# Fitting an antibody to a charged site on a zinc-binding protein

A surface rich in lysine, arginine, glutamate and aspartate is already well solvated, so a binder must repay each polar group that it shields from water. This site on a zinc-binding protein from Chloroflexota posed that problem: its charges lay among nonpolar side chains and exposed backbone, spread over helices, loops and a short strand.

Target sequence: MPGGDEISSRGGGEEAVSRKEDNKVLVIPCSGIGKAFGSVAREAMYMIVEELRPEETETVCLSLLTLGDEEAKDRVRSHPVITIDGCAQACAEENVKGVGGRSVANFRVVDTYREHRELKVKSVLHPGEAGRKLAHILARKVASQVDAVKAKEEMIDG

Starting antibody Fv: VH: QVQLQQWGAGLLKPSETLSLTCAVYGGSISSSEWSWIRQPPGKGLEWIGEINRKRSTNYNPSLKSRVTMSVDTSKNQFSLKVSSVTAADTAVYFCAREGYGSFELDVWGKGTTVTVSS VL: QSVLTQPPSASGTPGQRVSISCSGSSSLLLNTFVWWYQQLPGTAPKLLIFNNDQRPSGVPDRFSGSKSGTSASLAISGLRSEDEADYYCAAFDFSVLQTVFGTGTKVTVL

All structures and binding changes were computed rather than measured, with each outcome reflecting how a structure predictor rated the variant's interface. HC and LC mark the antibody's heavy and light chains, each numbered sequentially. Every variant was built from and compared with the reference, the best design up to that point.

## LC CDR2 beside target E94 and K97

Mutating D to E at LC position 53 was predicted to diminish binding. LC D53 had formed a salt bridge with target K97 while lying near the like charge of target E94. A longer side chain may have upset that balance, but the variant could not be placed reliably. The starting design remained the reference.

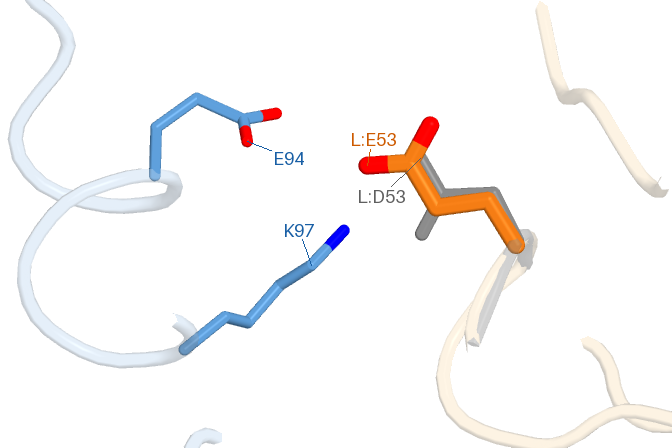
D to E at LC position 53, overlaid on the earlier pose, with the old side chain gray, the new one orange, and target E94 and K97 blue. Here and below, any dashes link polar atoms that lie close in one sampled model; the text counts only contacts that most of the models share.

## HC CDR2 and the target's C-terminal end

The mutation S to E at HC position 56 was predicted to diminish binding sharply. The serine had rested against target M155 and hydrogen-bonded to its backbone. No dependable pose emerged for the glutamate, though repulsion from nearby target E153, E154 and D157 was a plausible cause.

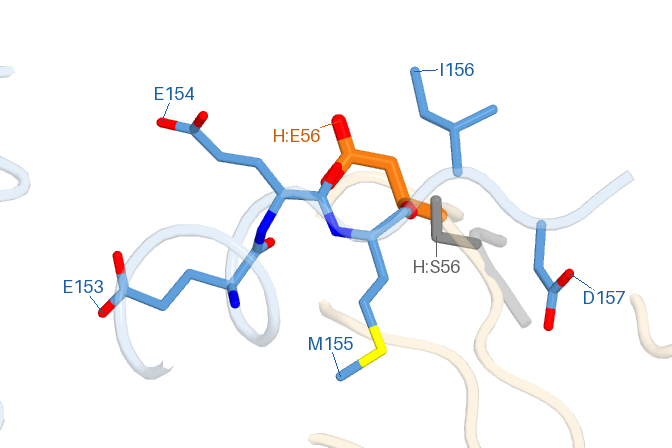
S to E at HC position 56, with target residues E153 through D157.

Changing S to R at HC position 56 was predicted to boost binding greatly, and this variant became the reference. Arginine gave up the backbone hydrogen bond but stayed against target M155, which HC E50 now touched too. Together with the glutamate result, this suggested that the target's acidic end preferred a positive neighbor, although no salt bridge to the arginine appeared.

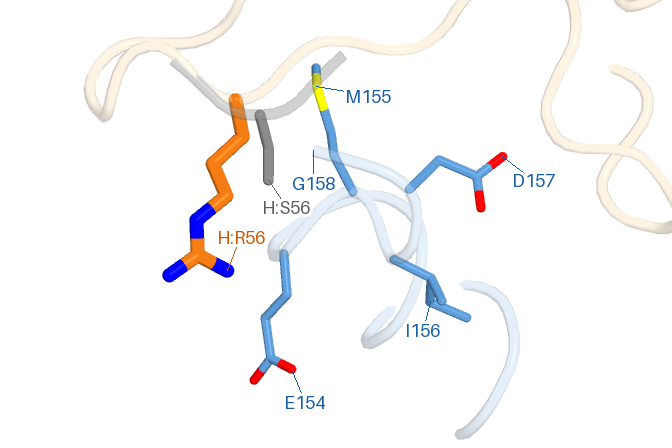
S to R at HC position 56, with target residues E154 through G158.

## LC CDR1 and HC CDR3 along the target's loops

Replacing F with H at LC position 33 was predicted to boost binding, and the mutation was carried forward. Phenylalanine had covered target E93 and the stretch from S103 to N106. Histidine still lay against target S103 and V104, while hydrogen-bonding to E93 and the S103 backbone. A polar ring probably suited this patch because it could satisfy groups that phenylalanine merely covered.

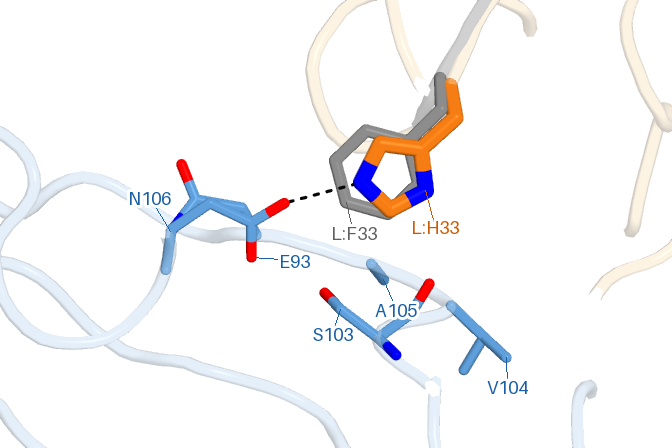
F to H at LC position 33, with target E93 and S103 through N106.

With Y to D at HC position 100, in CDR3, predicted binding was essentially unchanged. In the reference, the tyrosine only grazed target R77 and S78, and the aspartate similarly just brushed target R102. The pose shifted and HC S102 gained a hydrogen bond to the target S103 backbone, without evident benefit.

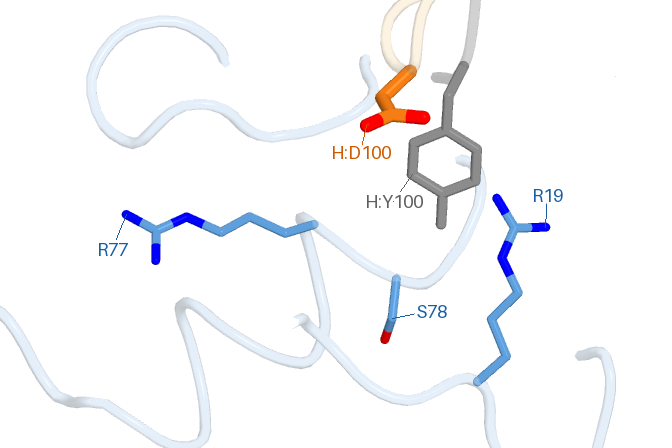
Y to D at HC position 100, with target R19, R77 and S78.

A variant carrying Y to F at HC position 100 also matched the reference in predicted binding. The glancing contacts with target R77 and S78 gave way to a hydrogen bond between the phenylalanine's backbone and target R102, and HC E50 settled against target K152. The tyrosine hydroxyl seemed dispensable, but its removal offered no advantage, so HC Y100 stayed.

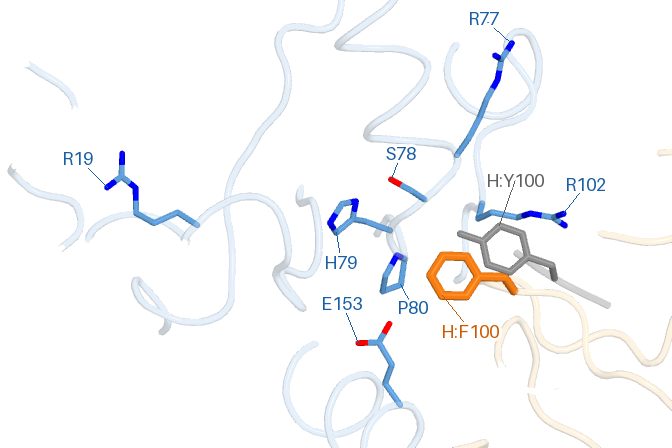
Y to F at HC position 100, with target R77, S78, P80 and R102.

## The HC loops around target K152

Combining N to Y at HC position 52 with F to Y at HC position 103 was predicted to boost binding, and both entered the reference. In CDR2, HC N52 had scarcely reached target M155, whereas the tyrosine hydrogen-bonded to target K152 and lay against K152, M155 and I156. In CDR3, HC Y103 preserved the ring's contacts with target V104 and K152 and added a hydrogen bond to target E153.

Nearby, HC R53 met target I156, HC K54 met target D157, and HC R56 hydrogen-bonded to the target M155 backbone. HC E33 lost its salt bridge to target K152, and HC E50 its contact with target M155. Tyrosine's pairing of a broad ring with a hydroxyl likely suited this mixed surface, but neither mutation was tested alone.

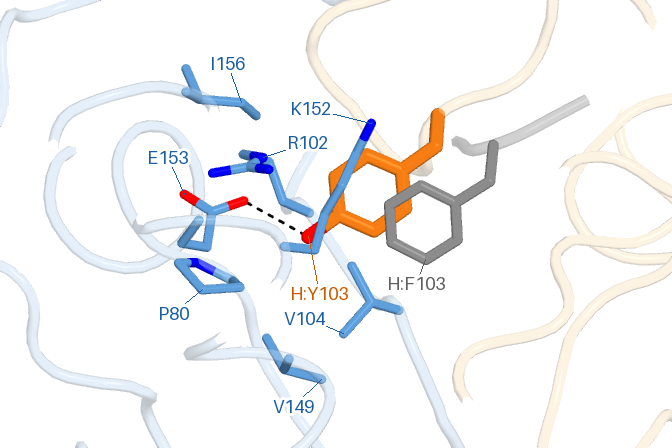
F to Y at HC position 103, with target V104, K152 and E153.

## The surrounding strand, loops and helices

Pairing K to S at HC position 54 with N to H at LC position 31 left predicted binding about level. HC K54 had contacted target D157 and hydrogen-bonded to its backbone, while the serine bonded to the target M155 backbone instead. In CDR1, LC H31 kept asparagine's main-chain pairing with target N106 and its contact with F107, adding a hydrogen bond to the N106 backbone. As the pose shifted, HC R56 lost its hydrogen bonds to target M155 and G158, so gains and losses may have cancelled. Neither mutation was kept.

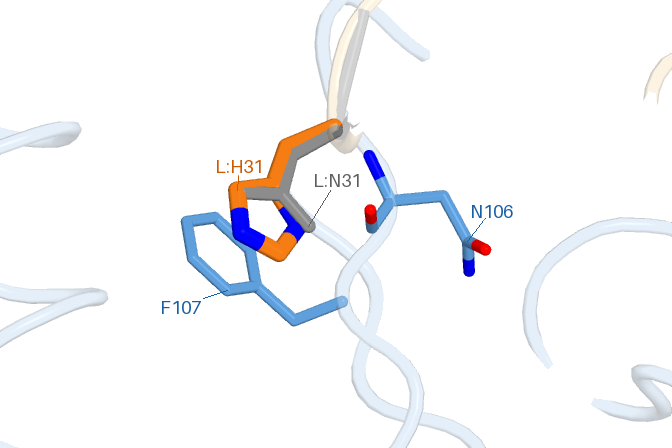
N to H at LC position 31, with target N106 and F107.

Two CDR3 mutations, Y to G at HC position 100 and S to R at HC position 102, together made little difference to predicted binding. In this reference, HC Y100 hydrogen-bonded to the target S78 backbone and engaged target R102, which glycine hardly reached. The new arginine exchanged serine's hydrogen bond to the target S103 backbone for one to the target G101 backbone, and leaned on target R102. It may have compensated, or the tyrosine may have contributed little. The reference stood.

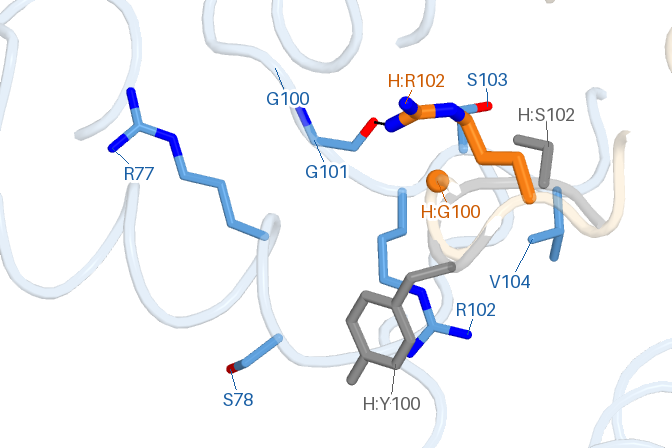
Y to G at HC position 100 and S to R at HC position 102, with target S78, G101, R102 and S103.

Mutating F to W at LC position 94, in CDR3, was predicted neither to boost nor to diminish binding. Phenylalanine had covered target A148 and V149, and tryptophan extended to V104, Q145 and K152 as well. HC Y100 and HC Y103 also gained hydrogen bonds to target R102. The contacts did not explain the flat outcome, and phenylalanine was retained.

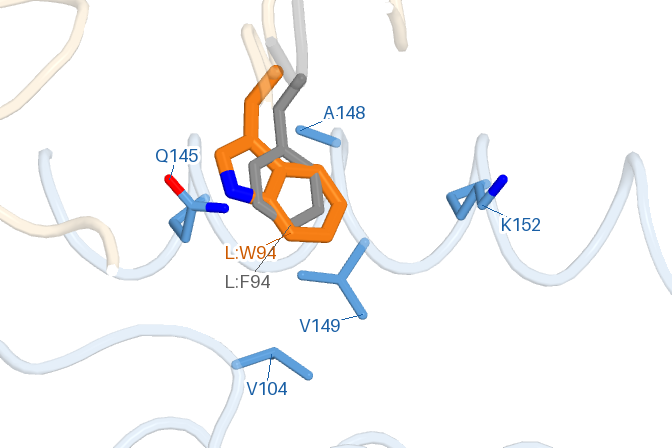
F to W at LC position 94, with target V104, Q145, A148, V149 and K152.

When Y to P at HC position 100 accompanied H to N at LC position 33, predicted binding held steady. Proline preserved only the hydrogen bond from its backbone to target R102. Asparagine lost histidine's packing and its bond to target E93, yet still bonded to the target S103 backbone, hinting that this was the more useful interaction. LC N31 also gained a hydrogen bond to the target N106 backbone. The reference did not change.

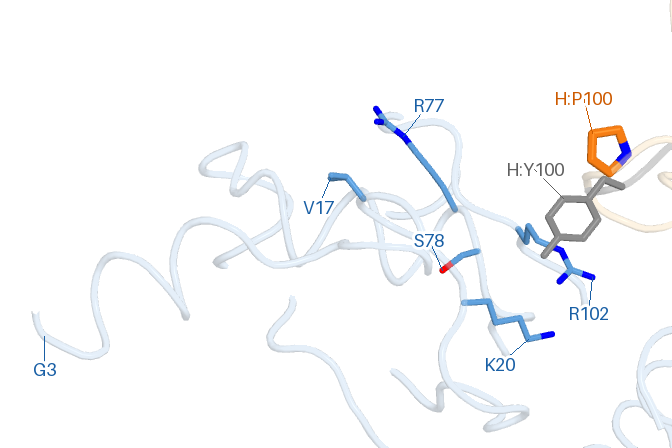
Y to P at HC position 100, with target K20, R77, S78 and R102.

The mutation Q to L at LC position 54, in CDR2, was predicted to be neutral and was not adopted. Both side chains lay against target K97, and LC H33 picked up contact with target A105. The glutamine's amide was apparently unnecessary for resting against the lysine.

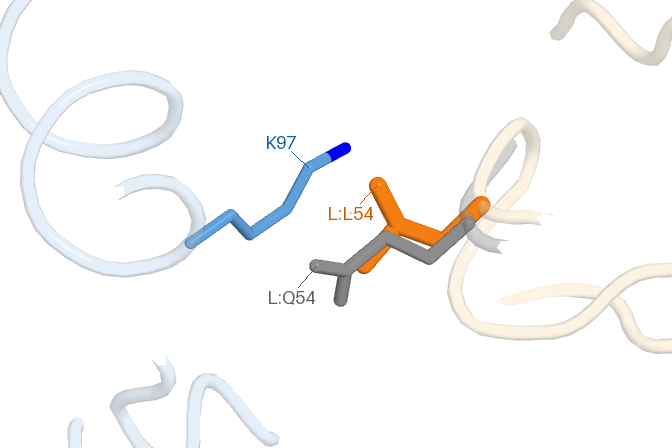
Q to L at LC position 54, with target K97.

## HC residues facing the C-terminal helix and adjacent loop

Introducing E to W at HC position 33 together with G to D at HC position 101 was predicted to diminish binding severely. In CDR1, the glutamate had touched target I156, whereas tryptophan pressed against target K152 and M155. The pose moved, and HC Y52 lost its hold on target K152 and I156. In CDR3, glycine's backbone hydrogen bond to target R102 gave way to faint aspartate contacts with target R102 and V104.

New contacts from HC R56 to target E154 and from LC F94 to target Q145 did not make up the loss. Tryptophan may have crowded out HC Y52, or aspartate may have strained a loop shape accessible to glycine. Their effects could not be separated, and both were dropped.

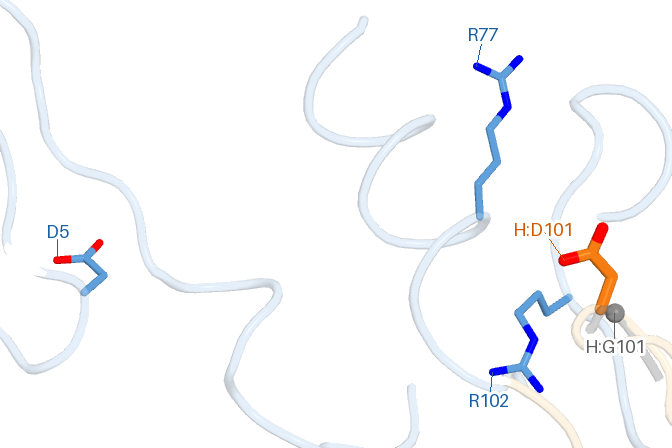
G to D at HC position 101, with target D5, R77 and R102.

Changing E to Y at HC position 50, in CDR2, was predicted to diminish binding. A salt bridge to target K152 became a hydrogen bond and packing contact. In the shifted pose, HC E33 regained its salt bridge to that lysine and HC N58 met target M155, but HC Y52 let go of target K152 and HC R53 of target I156. The glutamate, which was retained, probably supplied a countercharge while leaving room for HC Y52.

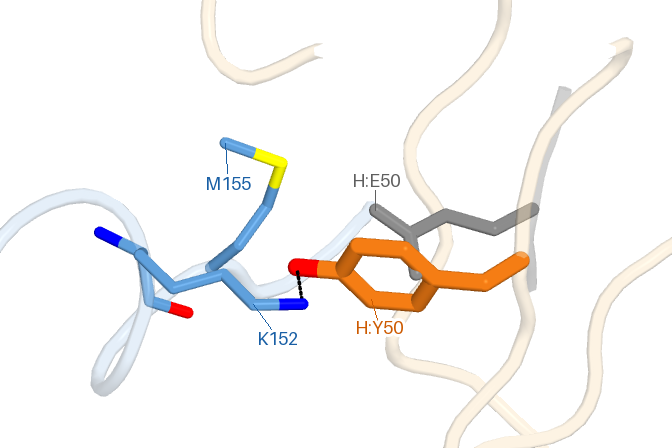
E to Y at HC position 50, with target K152 and M155.

## LC contacts with the strand and target K97

A variant with N to H at LC position 31 and N to H at LC position 51 showed no appreciable change in predicted binding. LC H31 maintained the contacts with target N106 and F107, and LC H51 those with target K97. They added hydrogen bonds to the target backbone at N106 and S103, respectively, perhaps only replacing bonds to water. Neither was carried forward.

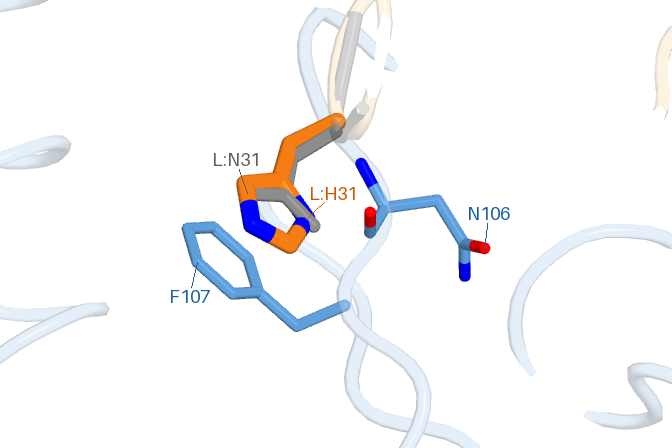
N to H at LC position 31, beside target N106 and F107.

## The interface as a whole

The best design carried S to R at HC position 56, N to Y at HC position 52, F to Y at HC position 103, and F to H at LC position 33. Together, these were predicted to boost binding greatly over the start.

Final Fv: VH: QVQLQQWGAGLLKPSETLSLTCAVYGGSISSSEWSWIRQPPGKGLEWIGEIYRKRRTNYNPSLKSRVTMSVDTSKNQFSLKVSSVTAADTAVYFCAREGYGSYELDVWGKGTTVTVSS VL: QSVLTQPPSASGTPGQRVSISCSGSSSLLLNTHVWWYQQLPGTAPKLLIFNNDQRPSGVPDRFSGSKSGTSASLAISGLRSEDEADYYCAAFDFSVLQTVFGTGTKVTVL

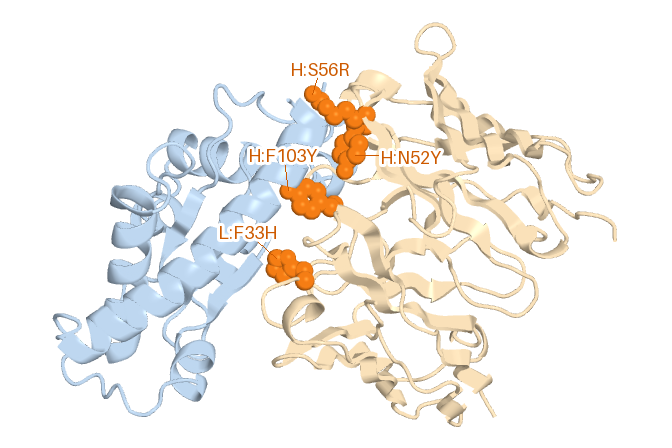
The final complex, with the target pale blue, the antibody pale orange, and side chains that differ from the start as orange spheres.

The predictions favored an interface centered on target K152, with countercharges at HC E50 and HC E98 and nonpolar support from LC F92 and LC L97. Around it, they favored tyrosines at HC positions 52 and 103 as a pair, arginine at HC position 56 beside the acidic C-terminus, and a hydrogen-bond donor at LC position 33 facing the target S103 backbone.

HC position 100 tolerated varied chemistry, and extra contacts at LC positions 31, 51 and 94 brought no predicted gain. The predictions argued against glutamate at HC position 56 or LC position 53, tyrosine in place of HC E50, and the combination of tryptophan at HC position 33 with aspartate at HC position 101.